Shaping a minibinder for ATG12

The starting design is a 79-residue helical minibinder set against the ubiquitin-like protein ATG12, part of the autophagy machinery in animals.

Target sequence: MSLSTEHNSATNSEQENQPDKVILLLKAAGNAPVMKKMKWSVSRKQKIHWVVDFIRKYISCAPSESLFLYVNQCFAPAMDAEIGSLYDCFSVEGKLILHYCKTQAWG

Starting design: GLGAEAELFNRALLKFSEAQMERYQDYIFDFYDALINATRTGDERAAIRRMIRILERMRRAGAKSEELRILYERLKRLQ

Computed backbone of the complex, before any changes:
């Protein structure tokens, strides 16, 4: 059923039924420390690079250590990607699962 | 830098229950945002003032611990 209003070319969702925040599940991989709290409600507008810096501060990652982030253990998202966009495309059961690790998994 | 302050905050969070982490999540994110911005801009004084305000709001919301008290006193001396 197509919706029509005048410039109604975007009928994906009615409305923004998107909440301002989405649930991230931050899971450790490799030898990275496991977080005590892994589920975080994060603004849709937040960028991946902020999430990386947040994880680094939370797990006390030394400045010389690398941290890598992967969606569903499969691919590294762009640092300027918005969390909301990744959530819309890749969430599972209402959560965007991001794995973090100190060694690059496939590099 | 502000590494000791980040460590104290992290130790305080280790003592929070999961319900407290959820209840105070916005303050926690704001505190880390202040640390991140200090690193990116080099403006530690602005970050210290912001972190003091965040800790005051957390305390009024009921988030108390020895580590947060020590952190607050330390930030006030650096102000």
């Amino acid at each position: 059923m197509s919706l029509s209003t005048e410039h109604n070319s975007a009928t994906n969702s009615e409305q923004e039924n998107q909440p301002d925040k989405v649930i991230l599940l931050l899971k450790a991989a490799g030898n990275a420390p496991v977080m005590k709290k892994m589920k975080w409600s994060v603004s849709r507008k937040q960028k991946i690079h902020w999430v990386v810096d947040f994880i680094r501060k939370y797990i006390s990652c030394a400045p010389s250590e690398s941290l890598f982030l992967y969606v569903n253990q499969c691919f590294a998202p762009a640092m300027d990607a918005e969390i909301g966009s990744l959530y819309d495309c890749f969430s599972v059961e209402g959560k965007l699962i991001l794995h973090y690790c100190k060694t690059q998994a496939w590099g | 830098g502000l590494g000791a302050e980040a460590e104290l905050f992290n130790r305080a969070l280790l003592k929070f229950s999961e319900a407290q982490m959820e209840r105070y999540q916005d303050y926690i994110f704001d505190f880390y945002d202040a640390l991140i911005n200090a690193t990116r801009t080099g403006d530690e004084r602005a970050a210290i003032r912001r972190m003091i305000r965040i800790l005051e709001r957390m305390r009024r919301a009921g988030a108390k611990s020895e580590e947060l008290r020590i952190l607050y006193e330390r930030l006030k001396r650096l102000q």

The binder's second helix lies along an aromatic patch formed by the target's W40, W50, F54 and Y58, bordered by the target lysines K21, K36, K37 and K57. The first helix and the loop after it reach the target's K36, K57, Y58 and S60. All the complexes described here are computer models, and the binding outcomes are predicted from them rather than measured. Each variant changes the incumbent, meaning the best binder so far, and is compared with it.

What happens when the starting design takes L14A and T39D?

Prediction: The variant is far more likely to bind and becomes the incumbent. In the binder's second helix, D39 turns a hydrogen bond with target K57 into a salt bridge. In the first, A14 keeps its backbone hydrogen bond to target K36, and binder L13 gains one. Charge pairing and a better-seated backbone may both help, but their effects cannot be separated.

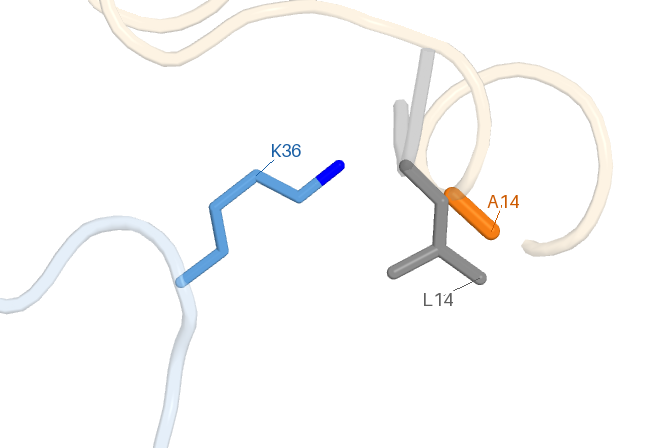
L14A beside target K36, with the old side chain gray, the new one orange and the target residue blue. Throughout, dashed lines are the polar contacts of just the one model drawn; the text counts only contacts that most of the models share.

How does F16M, in the loop between these helices, fare?

Prediction: Binding becomes more likely, and the change is carried forward. Position 16 still bonds to target K36 through its backbone, while binder E18 now rests against target K37 and binder M21 reaches target K36. Flexible methionine may let the start of the second helix settle closer than a rigid ring does.

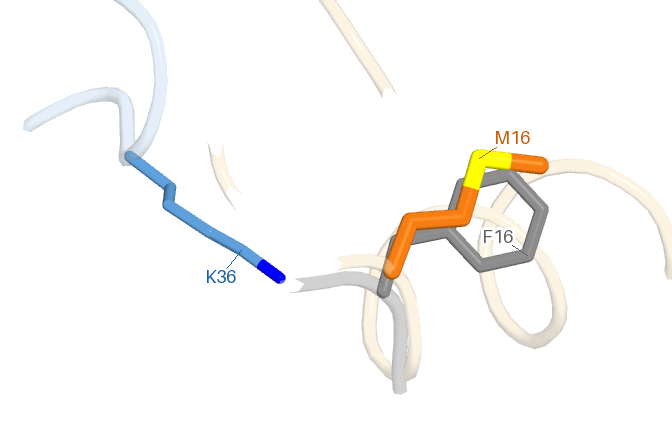
F16M in the binder's loop, with target K36.

What about E22G and L35M, both in the second helix?

Prediction: The odds of binding hold about steady, so the incumbent stays. Binder E22 only grazes target K37 in the incumbent, as does glycine, suggesting there is little to lose. Methionine lies against target K57 as leucine did, both suiting the lysine's hydrocarbon stem. Binder M21 loses touch with target K36 at no evident cost.

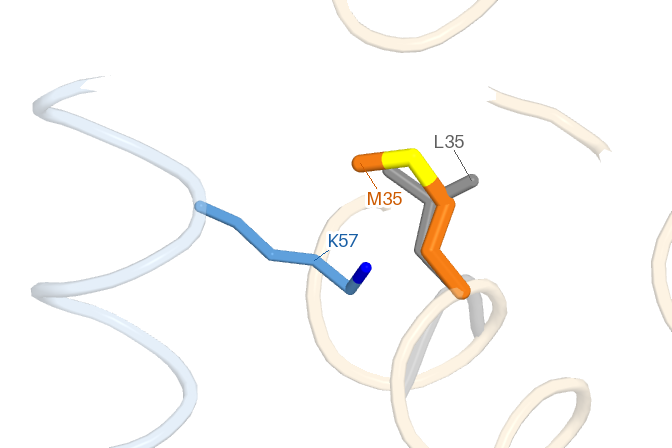
L35M alongside target K57.

Suppose the second helix takes Q25E and L35F instead?

Prediction: By the model, this variant is less likely to bind. Binder E25 keeps its contact with target W40 and its hydrogen bond to the target's S41 backbone, trading packing on S41 for a salt bridge with target K37. Binder E18 leaves that lysine, while F35 still meets target K57. The price of partly burying a charge, or the bulkier ring, may outweigh the new bridge.

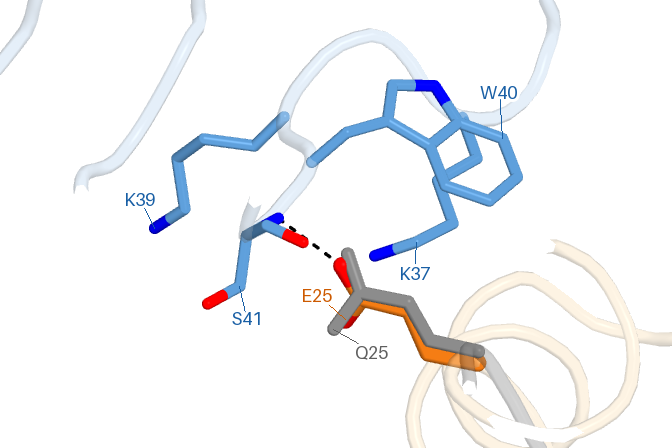
Q25E among target K37, K39, W40 and S41.

Where do A14K and Q25W lead?

Prediction: The chance of binding falls sharply. Binder W25 covers target W40 and S41 but lacks glutamine's hydrogen bond, and binder F29 loses target W40 and F54. In the first helix, positions 13 and 14 both lose their backbone bonds to target K36. Tryptophan may wedge the helix away, and the added lysine may repel the target's.

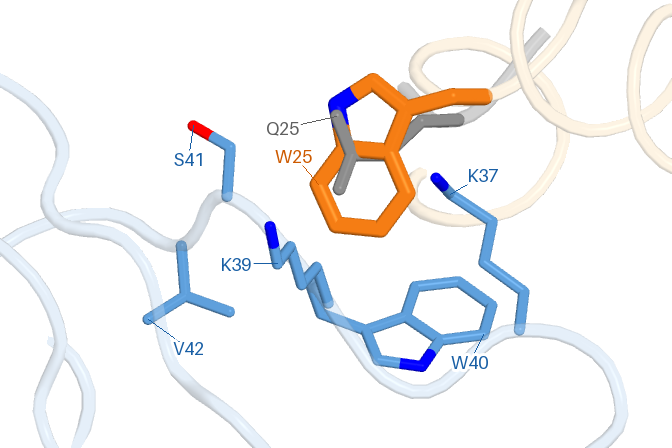
Q25W with target K37, K39, W40, S41 and V42.

Does A6S, early in the first helix, make a difference?

Prediction: The variant is about as likely to bind as the incumbent and is not kept. Alanine has no stable contact with the target, and serine merely brushes target K57, so the hydroxyl seems too peripheral to matter.

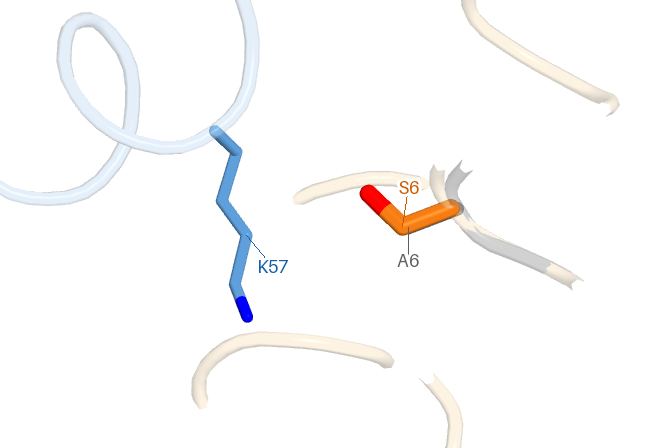
A6S near target K57.

What follows from Y32M and D39P in the second helix?

Prediction: Binding is far less likely. Methionine retains the tyrosine's contacts with target F54 and K57 but misses Y58, and proline gives up the salt bridge to target K57. Binder F29 also slips off target W40 and F54. Proline cannot donate a backbone hydrogen bond, so a disturbed helix may compound the lost packing and charge.

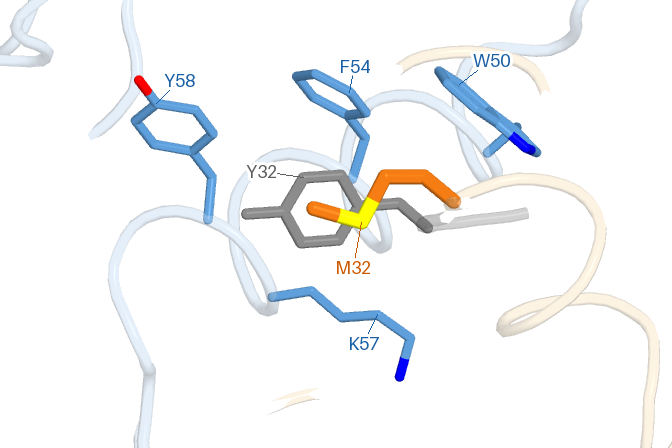
Y32M against target W50, F54, K57 and Y58.

How does the same helix respond to E22R and D33E?

Prediction: The model finds this variant much less likely to bind. Binder D33 hydrogen-bonds to target W50, whereas the longer glutamate only skims W50 and Q46. Arginine, like the glutamate it replaces, hardly touches target K37, but it brings like charges near each other. Repulsion and the lost bond could both contribute, and binder L13, E18 and L35 lose contacts too.

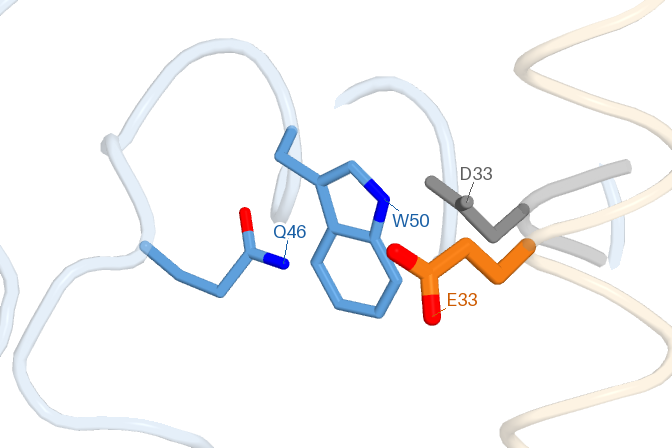
D33E beside target Q46 and W50.

What if A14D is paired with L35F?

Prediction: This pair makes binding less likely. Binder D14 keeps the backbone bond to target K36 and binder F35 stays on target K57, yet the binder's M21 and I36 lose their respective contacts with those lysines. Both variants carrying L35F fall behind, which suggests the ring crowds its neighbors, though neither tests it alone.

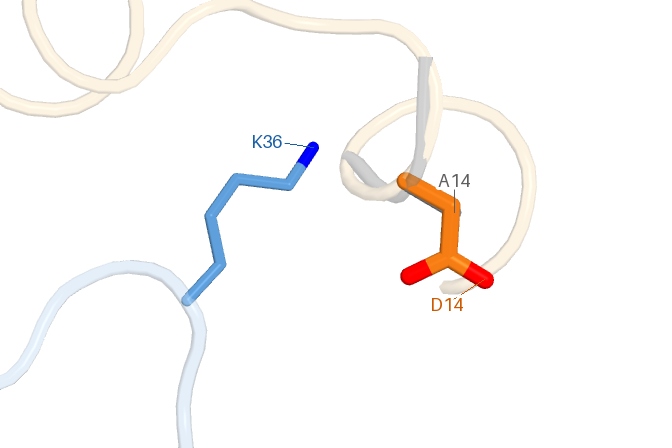
A14D next to target K36.

And A14G on its own?

Prediction: The likelihood of binding is essentially unchanged, and alanine stays. Glycine makes the same hydrogen bond to target K36, since a backbone bond needs no side chain. Binder M21 loses target K36 and binder L35 loses target K57, apparently with little consequence.

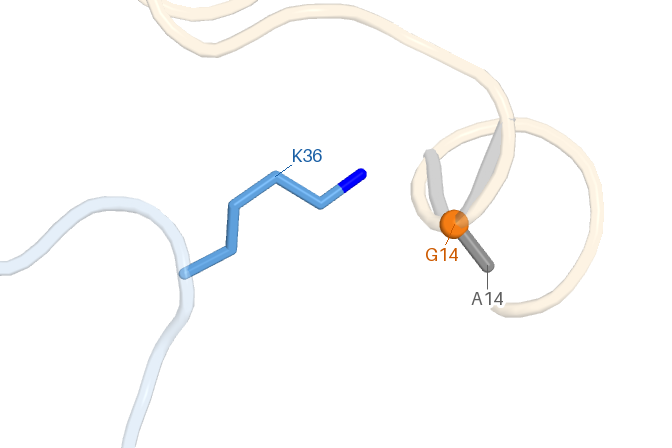
A14G with target K36.

What do M21N and D26Q do, early in the second helix?

Prediction: They leave the design far less likely to bind. Binder M21 spans target K36, K37, W40 and Y58, while the short, polar asparagine reaches only K37. At binder position 26, a salt bridge with target K21 becomes a hydrogen bond. Lost hydrophobic cover and lost charge pairing are both plausible causes.

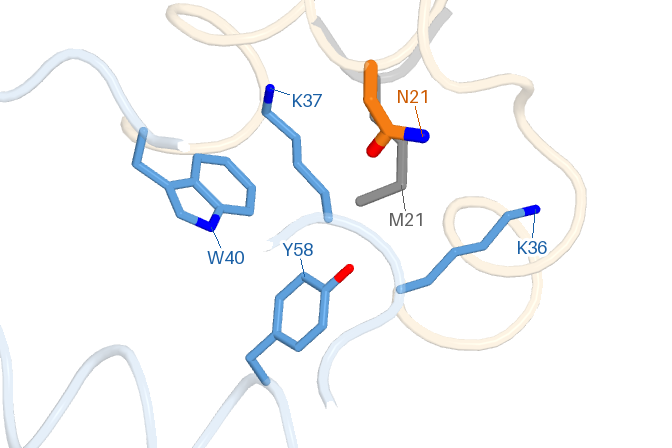
M21N amid target K36, K37, W40 and Y58.

How do F29H and Y32Q play out in the middle of that helix?

Prediction: Binding becomes much less likely, and the model cannot place the binder reliably. In the incumbent, these two rings together cover target W40, V42, W50, F54, K57 and Y58. There are no trustworthy new contacts to inspect, but more polar side chains presumably suit this largely hydrophobic surface poorly.

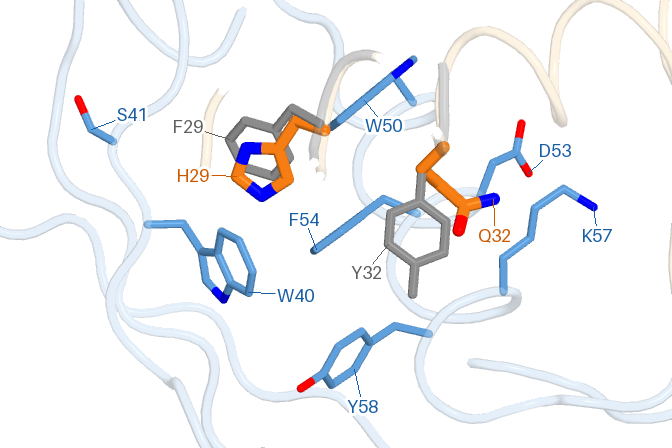
F29H and Y32Q laid onto the incumbent's pose, with target W40, W50, F54, K57 and Y58.

What comes of Q20E with Y32F?

Prediction: Binding is about equally likely, so the incumbent stands. Binder position 20 makes no lasting target contact in either form. Phenylalanine sits against target F54, K57 and Y58 just as tyrosine does, which suggests that the ring matters here and the hydroxyl is dispensable.

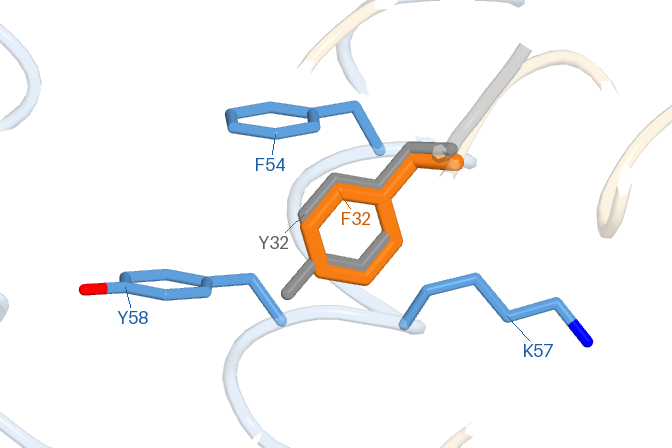
Y32F facing target F54, K57 and Y58.

And if the changes are M21R and Y32E?

Prediction: The variant is far less likely to bind, and no dependable arrangement of the complex emerges. Binder M21 and Y32 ordinarily share target Y58 and cover W40 and F54 respectively. Charged replacements would have to shed water to lie there, a probable penalty, though the share due to each is unknown.

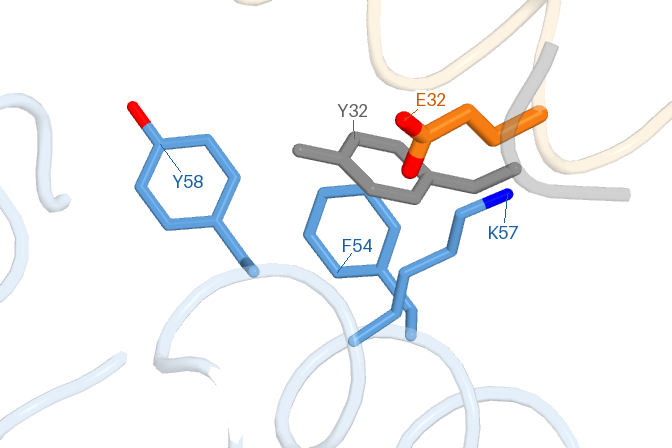
Y32E with target F54, K57 and Y58.

What is the effect of N10Y in the first helix and I36F in the second?

Prediction: The likelihood of binding drops steeply. Binder N10 hydrogen-bonds to the target's S60 and K57 backbone, whereas tyrosine only glances off target Y58. Binder F36 keeps isoleucine's contacts with target W50, D53 and K57 and adds F54, but binder L13, M21 and L35 lose contacts. The missing polar anchor, the extra bulk, or both may unseat the binder.

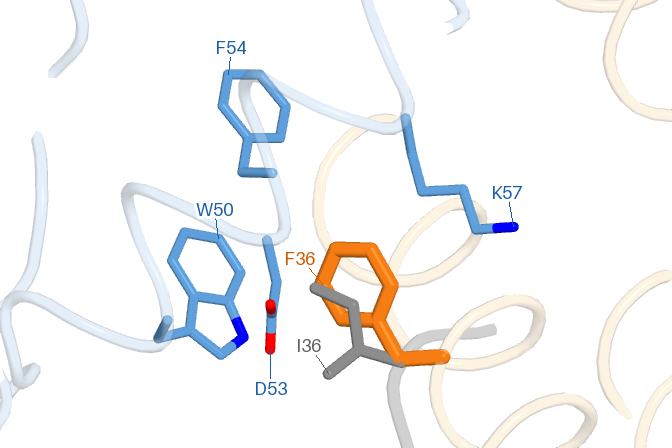
I36F among target W50, D53, F54 and K57.

How do E22D and F29L, in the second helix, compare with the incumbent?

Prediction: This variant is more likely to bind and becomes the incumbent. Binder D22 forms a salt bridge with target K37, which the longer glutamate scarcely touched. Binder L29 holds target W40 and F54 while giving up V42 and W50, and binder Q25 stops packing against target S41. The bridge may drive the gain, or leucine may fit more comfortably, but neither change is tested alone.

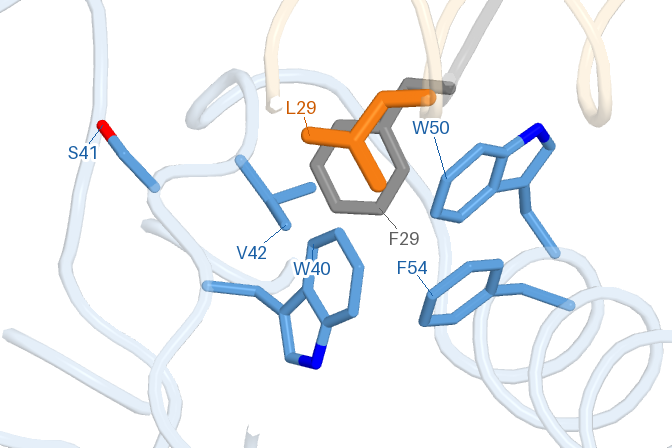
F29L with target W40, S41, V42, W50 and F54.

That variant is the best of the series. It carries L14A, F16M, E22D, F29L and T39D, has a confidently modeled interface, and is predicted to be far more likely to bind than the start.

Final design: GLGAEAELFNRALAKMSEAQMDRYQDYILDFYDALINADRTGDERAAIRRMIRILERMRRAGAKSEELRILYERLKRLQ

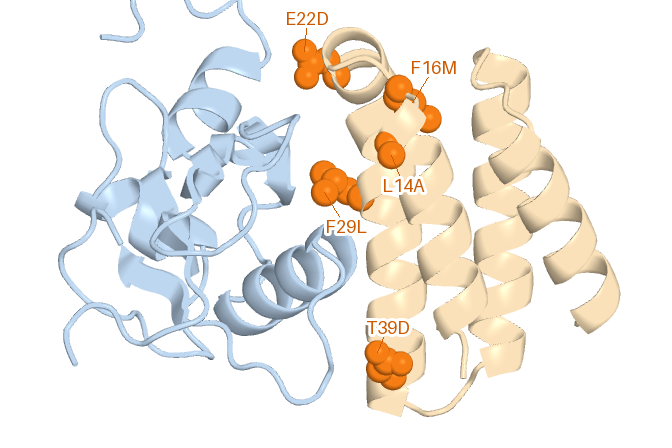
The whole final complex, with the target pale blue, the binder pale orange and side chains that differ from the start as orange spheres.

Against ATG12, the predictions favor a hydrophobic helix face, here the binder's M21, I28, L29, Y32 and I36, laid over the target's W40, W50, F54 and Y58. On the binder, they point to a long nonpolar side chain at 21, leucine or phenylalanine at 29, and an aromatic ring at 32, with methionine preferred to phenylalanine at loop position 16.

Around that core, the favored design sets aspartates at binder positions 22, 26 and 39 opposite target K37, K21 and K57. It keeps the hydrogen bonds of binder N10, Q25 and D33, and a small, uncharged residue at 14, where the backbone meets target K36.

The predictions disfavor variants that put polar or charged residues in the binder's core, positive charges at 14 or 22, proline at 39, or large rings at 10, 25, 35 or 36. Each of those changes comes paired with another, so these cautions are inferences rather than isolated effects.